Improving a minibinder against a putative pterin-4-alpha-carbinolamine dehydratase

The most distinctive residue of this site was a phenylalanine on a target helix, where side chains from all three helices of the 66-residue starting binder converged. The target was a putative pterin-4-alpha-carbinolamine dehydratase from Gammaproteobacteria. However plausible they look, the structures and binding effects described here were computed, not measured.

Target sequence: MSRTPLASQRELQDFLHQYPQWFVQDGRLHREYQFSGFVQAFGFMTRAALLAEAMNHHPDWSNSYNRVRIDLITHASGGITRLDMELAGKMEALAVCGSGVDC

Starting binder: MSEKERKAIEYYLRMLAELAREINPGVSDEGAEELFRSLLEVVEENGITAERAKAIVKRFEEQFSQ

Predicted complex (target, then binder):
């Protein structure tokens, strides 16, 4: 079974330039989101989880009230891959788009 | 999608909205309804199946239960 290749330095730097609140921490793609309240944080997590399930690629994350801390890594590849960056991009879209509001 | 699958999806998404209220009783009726509708939008836009919605319910129940 072939593994998803590690992201090249250029691919990763392009992603971080596009999404500057993400950064590499301990070999993982990392971001913390802070929402206006619990409902917003929980709604983000549940929507993100539906997208992750559709990709069959899941985050390592935690939640404290209105905060969600996210670490993305492709364990089978031993590092950050396009799957991590793709999921992070989908999370960015969810965080910007409120329900029922134009993005 | 079939009417049966649509009803199953709505059932699971409402379970997620109610889980929010179980975790934080301060969640209003309006907050829970908005959560349900936002989840439904994601499901519709991405063609998410009832089986996948069910899997998410199980994951969140496991994550947020004692």
């Amino acid at each position: 079974m072939s593994r998803t290749p590690l992201a090249s330095q250029r691919e990763l730097q392009d992603f971080l330039h596009q999404y500057p609140q993400w950064f590499v921490q301990d070999g993982r793609l990392h971001r913390e989101y802070q929402f206006s309240g619990f409902v917003q944080a929980f709604g983000f997590m549940t929507r993100a989880a539906l997208l992750a399930e559709a990709m069959n690629h899941h985050p390592d994350w935690s939640n404290s009230y209105n905060r969600v801390r996210i670490d993305l890594i492709t364990h089978a590849s031993g590092g950050i891959t396009r799957l991590d960056m793709e999921l992070a991009g989908k999370m960015e879209a969810l965080a910007v788009c409120g329900s029922g509001v134009d993005c | 999608m079939s009417e049966k699958e649509r009803k199953a999806i709505e059932y699971y998404l409402r379970m997620l909205a109610e889980l929010a209220r179980e975790i934080n009783p301060g969640v209003s009726d309006e907050g829970a309804e908005e959560l349900f509708r936002s989840l439904l939008e994601v499901v519709e836009e991405n063609g998410i199946t009832a089986e996948r919605a069910k899997a998410i319910v199980k994951r969140f129940e496991e994550q947020f239960s004692q």

That phenylalanine, target F42, met binder L19, A20, I23, L35, F60 and F64. Farther along, target L50 met binder L39, V42, V43, I48 and I56, with target E53 and H58 forming a polar edge. All changes were in the binder, and each mutant was compared with the parent sequence, meaning the best design up to that point.

1. I56Y was predicted to bind far worse. In helix 3, the isoleucine had rested against target A49, L50 and E53, whereas the mutant had no reliable binding pose. A long, rigid aromatic side chain probably could not fit so close to the target helix.

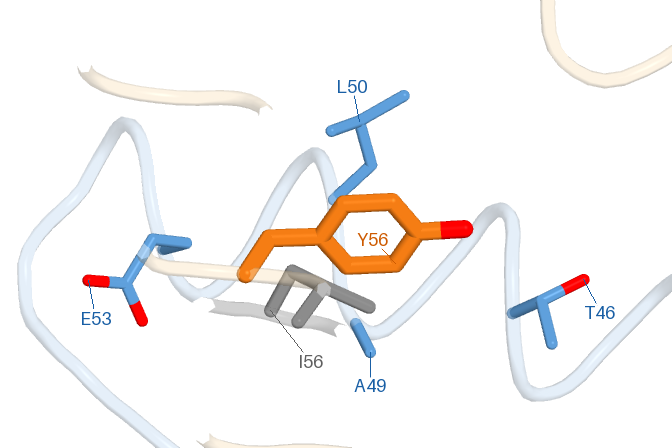
I56Y beside target T46, A49, L50 and E53, with the old side chain gray, the new one orange and target residues blue. Each close-up shows one of several predicted models, with close polar atoms joined by dashes; the text follows the consensus of the predictions, so the two can differ.

2. V27F/F64L gave a large predicted loss. Binder V27, in a loop, had touched target V39, and F64 in helix 3 had leaned on target F42. The complex could no longer be modelled with confidence, leaving open whether added bulk in the loop or the missing ring was responsible.

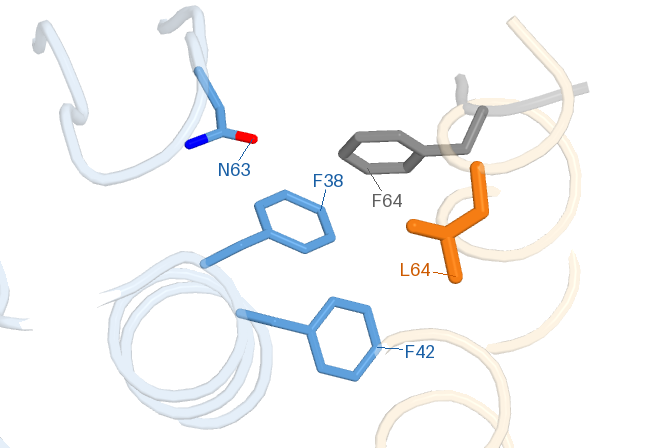
F64L near target F38, F42 and N63.

3. F64H was predicted to be neutral and was not kept. The smaller, more polar histidine only grazed target F42, so close packing from this position seemed dispensable. That cast some suspicion on V27F in the previous mutant, although histidine and leucine are not equivalent replacements.

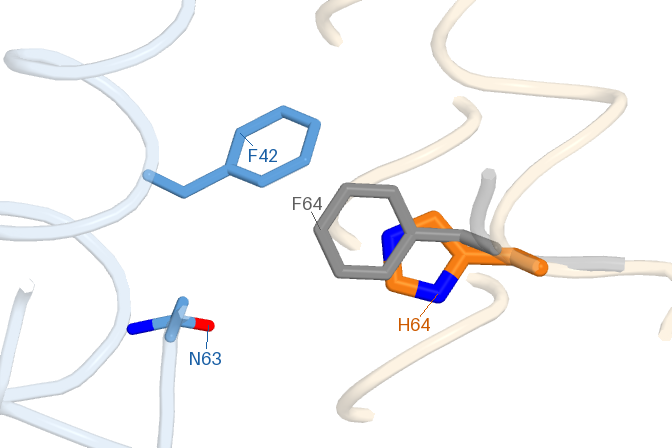
F64H with target F42 and N63.

4. I23L/I56R was a much poorer predicted binder. Binder I23 in helix 1 had covered target F38 and F42, and I56 had faced target A49 and L50. No dependable pose emerged. A long, charged arginine may have suited that nonpolar spot as badly as tyrosine, but its effect was not separated from that of I23L.

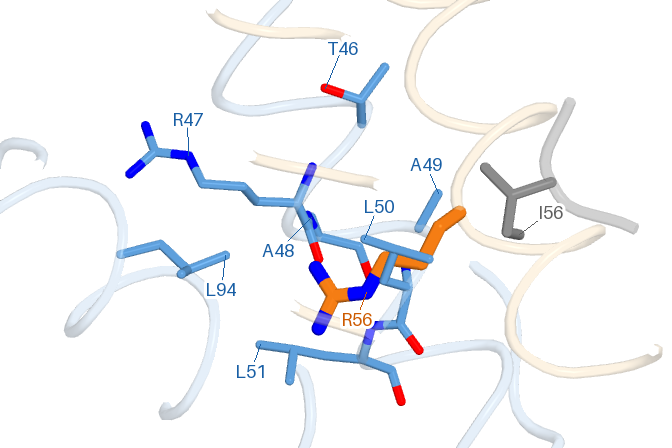
I56R overlaid on the parent pose, near target T46, R47, A49 and L50.

5. A20I/R52Y was far less likely to bind, by the model. Binder A20 in helix 1 had sat directly against target F42, while R52 in helix 3 had lain along target E53 and A54. The mutant's placement was uncertain. Isoleucine could have crowded a space sized for a methyl group, though the tyrosine could not be ruled out.

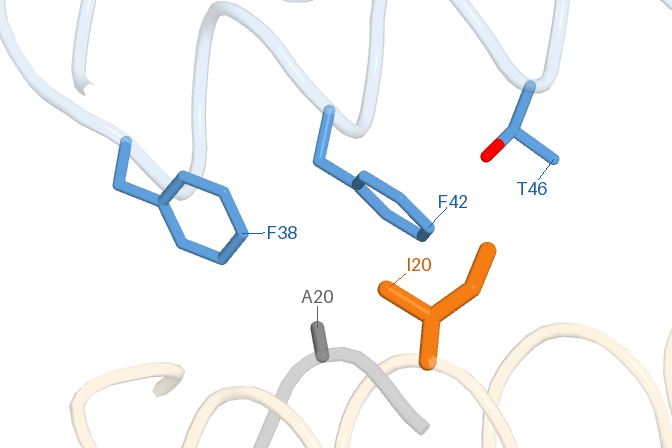
A20I facing target F38, F42 and T46.

6. E41L made no real difference to predicted binding, and the parent sequence stayed. Neither side chain at this helix 2 position held a consistent contact with the target, so the added hydrophobic surface apparently had nothing to bury against.

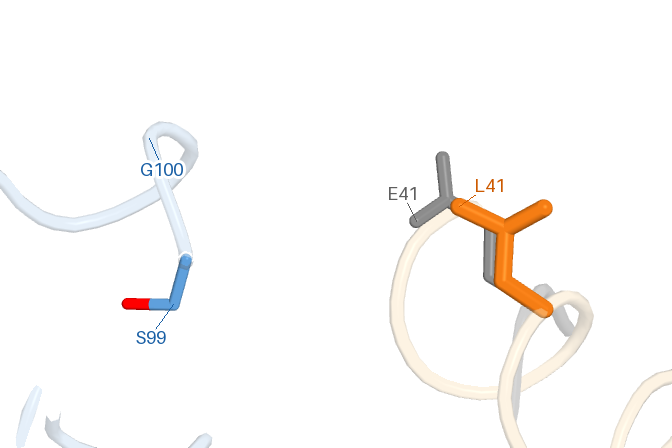
E41L with target S99 and G100.

7. L35Q/A53F was predicted to be strongly deleterious. Binder L35 in helix 2 had pressed on target F42, and A53 in helix 3 had just reached target L50. The mutant could not be placed reliably. A polar amide in the hydrophobic cluster and a bulky ring in place of alanine were both plausible causes.

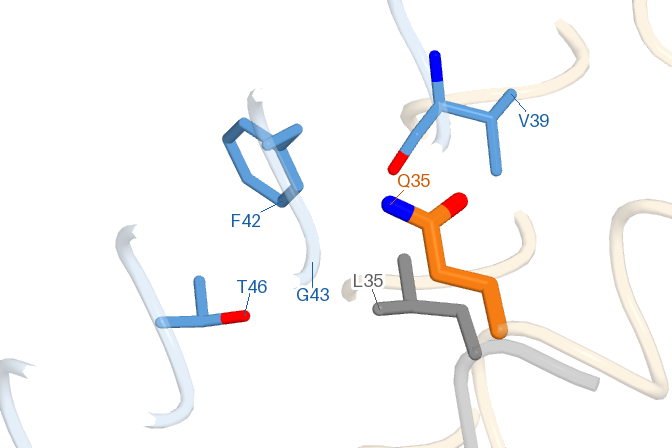
L35Q overlaid on the parent pose, beside target V39, F42, G43 and T46.

8. G31E was a better predicted binder and became the parent sequence. Glycine in helix 2 had scarcely reached target V39, but glutamate settled against it. Valine offers no charge to pair with, so the benefit probably came from the glutamate's methylene groups, or from a steadier helix once the flexible glycine was gone.

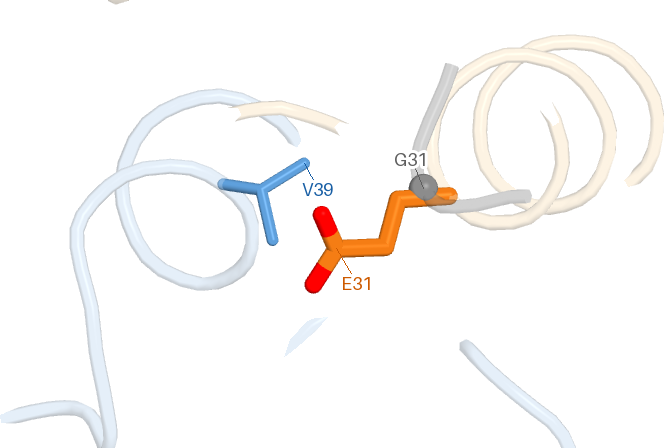
G31E next to target V39.

9. F60M was predicted to bind about as well as the new parent sequence and was not adopted. The ring in helix 3 had spanned target F42, M45, T46 and A49, of which methionine kept M45 and T46. Binder Q63 and F64 picked up target M45, and F64 also reached target N63, which may have compensated.

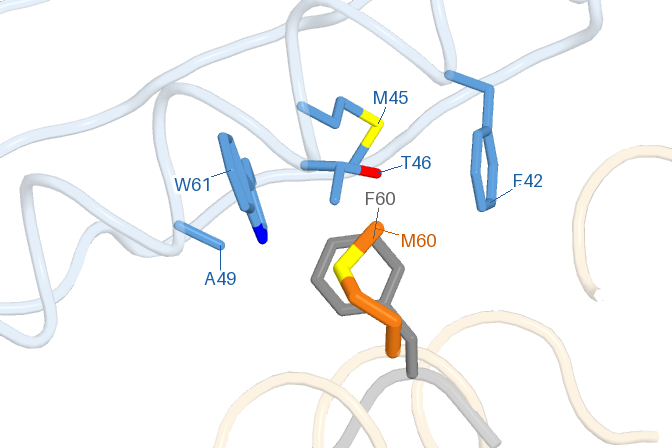
F60M among target F42, M45, T46, A49 and W61.

10. L39I produced a predicted loss. Leucine in helix 2 had contacted target T46 and R47, while isoleucine held only T46. Branching nearer the backbone may have made for an awkward fit, and a new contact between binder F64 and target M45 did not make up the difference.

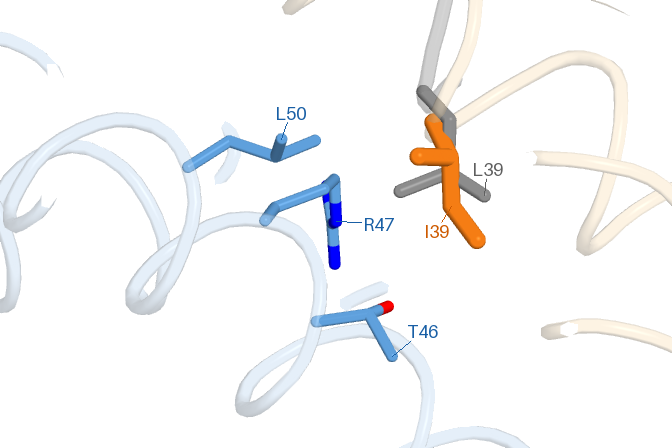
L39I opposite target T46, R47 and L50.

11. R52K came out neutral in the prediction and was left behind. Lysine stayed against target E53 but gave up target A54. That contact appeared to matter little, at least with a positive charge still beside the glutamate.

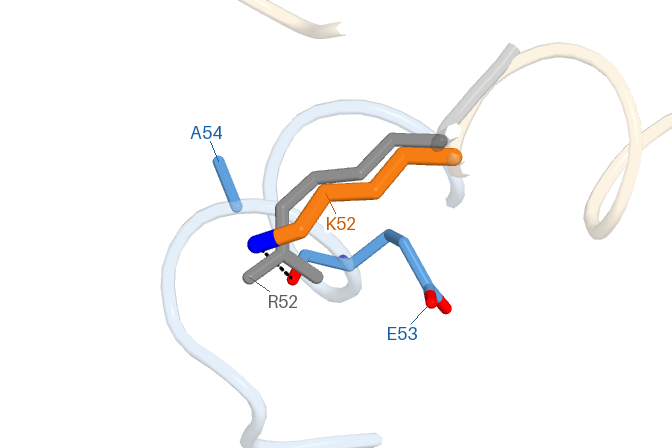
R52K alongside target E53 and A54.

12. L39A/I56V brought a predicted gain, and both changes joined G31E in the parent sequence. Alanine only brushed target T46, R47 and L50, while valine preserved the contacts with target A49, L50 and E53. Elsewhere, binder L13 gained target L50, binder L35 gained target V39, and binder A55 gained target E53. Smaller side chains may have let the helices sit closer, though neither change could be credited alone. Since alanine also loosened its hold on target R47, losing that contact was unlikely to be the whole explanation for L39I.

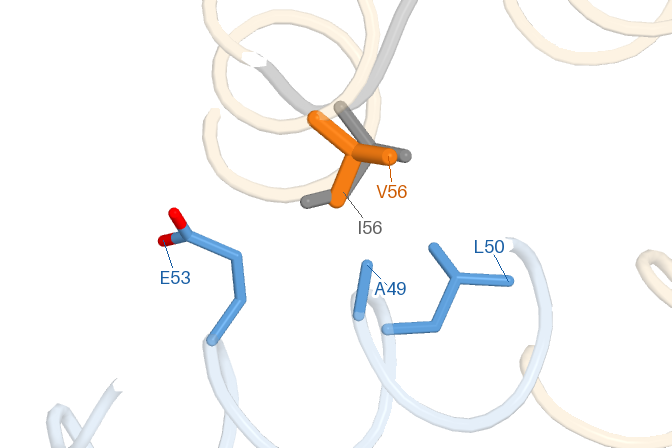
I56V with target A49, L50 and E53.

13. E45Y left predicted binding essentially unchanged and was not retained. The glutamate in helix 2 had had no stable partner on the target. Tyrosine reached target V101 and D102 and hydrogen bonded to the latter, while binder F60 lost target W61. The two effects may have cancelled, or contacts so near the target's chain end may have been worth little.

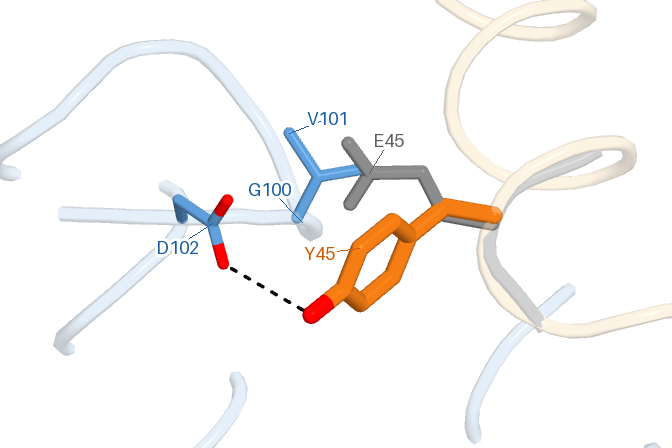
E45Y near target G100, V101 and D102.

14. L35E/I48R was predicted to bind much worse. Binder L35 had covered target V39 and F42, and loop residue I48 had covered target L50. With charges placed in both hydrophobic patches, no credible pose remained. The cost of burying them was a likely cause, in line with the earlier L35Q mutant, although position 35 was never changed alone.

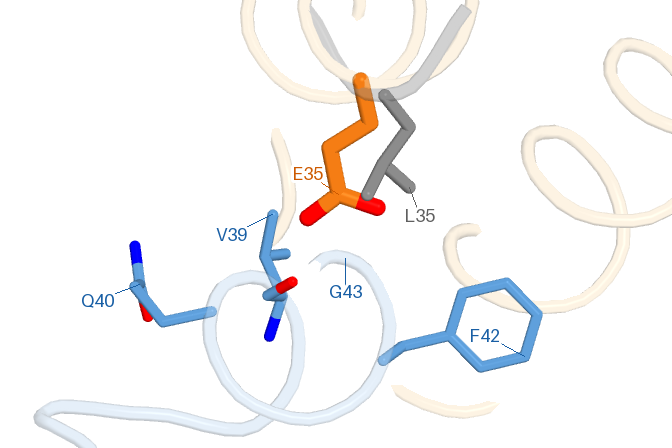
L35E overlaid on the parent pose, by target V39, Q40, F42 and G43.

15. L19F was neither more nor less likely to bind, by the model, so leucine stayed. Both side chains reached target F42 from helix 1, and binder F60 lost target W61 in the mutant. Another aromatic ring at this spot seemed to offer no net advantage.

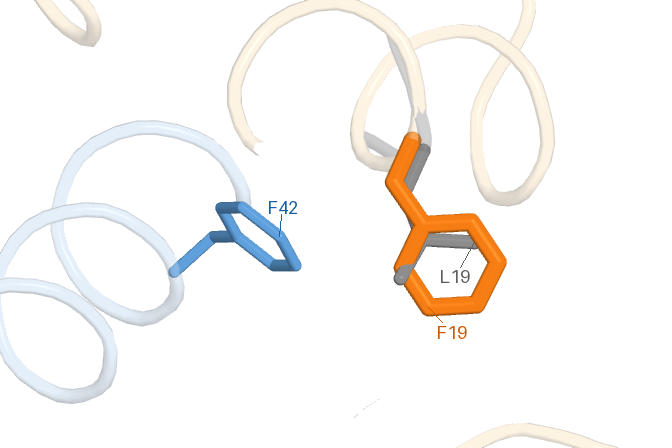
L19F beside target F42.

16. E41L/R59N was predicted to be neutral and was not carried forward. Binder position 41 lost only a glancing contact with target V101. In helix 3, however, R59 had formed a salt bridge with target E53 and a hydrogen bond with target H58, and asparagine merely skimmed E53. Binder L35 also traded target V39 for G43. The contacts did not explain the tolerance, though exposed polar pairs often contribute little because water competes for them.

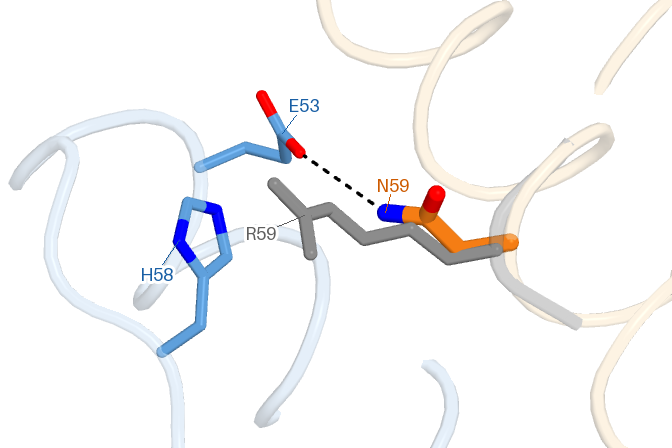
R59N with target E53 and H58.

17. E31V/A39K was a far poorer predicted binder. Valine still met target V39, while lysine lay against target T46 and L50 and hydrogen bonded to T46. Binder L16 gained target T46, but binder L13 lost target L50 and binder V27 lost target F38 and V39. The long, charged lysine may have wedged the surfaces apart despite its hydrogen bond, although E31V could have contributed.

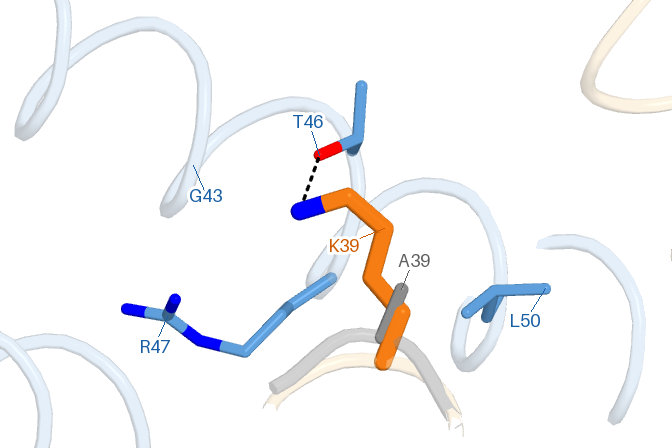
A39K facing target G43, T46, R47 and L50.

18. L19R/R52H showed neither a predicted gain nor a loss, and the parent sequence stood. Arginine still rested on target F42, presumably with its charge toward solvent, and histidine kept target E53 and A54. Binder L16 gained target T46 and binder Q63 hydrogen bonded to target W61, while binder V42 lost target L50 and binder F60 lost target W61. Both changed positions seemed permissive.

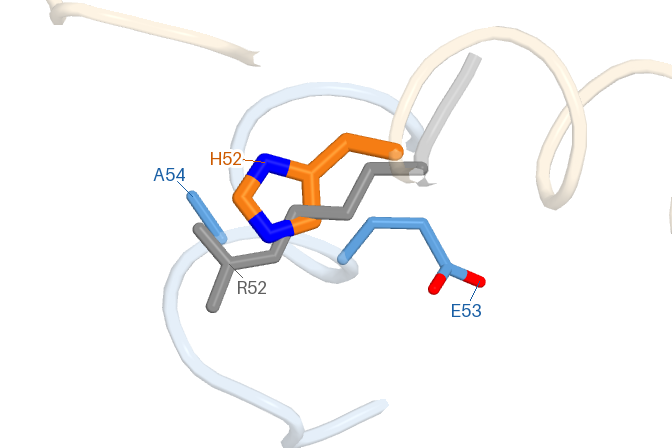
R52H next to target E53 and A54.

The best design was mutant 12, which carried G31E/L39A/I56V and was predicted to bind far better than the start, with a confidently modelled interface.

Final binder: MSEKERKAIEYYLRMLAELAREINPGVSDEEAEELFRSALEVVEENGITAERAKAVVKRFEEQFSQ

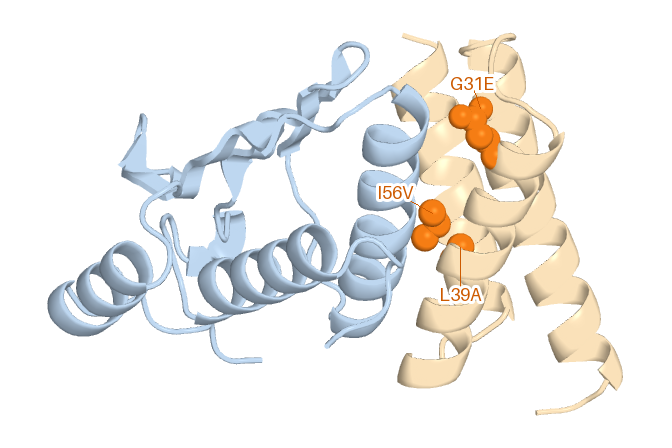
The whole final complex, with the target pale blue, the binder pale orange and the side chains changed by G31E/L39A/I56V as orange spheres.

For this target, the predictions favored close, mostly nonpolar coverage of two patches. Binder A20, I23, V27, L35 and F60 covered the one around target F38, V39 and F42, with glutamate preferred to glycine at binder position 31. Binder L13, V42, V43, I48 and V56 covered the one around target L50, where the favored combination was alanine at binder position 39 with a compact valine at 56.

Binder positions 19, 52, 59, 60 and 64 tolerated the replacements tried, and changes at 41 and 45 brought no predicted benefit. The clearest things to avoid were tyrosine at 56 and, less severely, isoleucine at 39. On the weaker evidence of paired changes, the predictions also disfavored extra bulk at 20, 27 and 53, and polar or charged side chains at 35, 39, 48 and 56.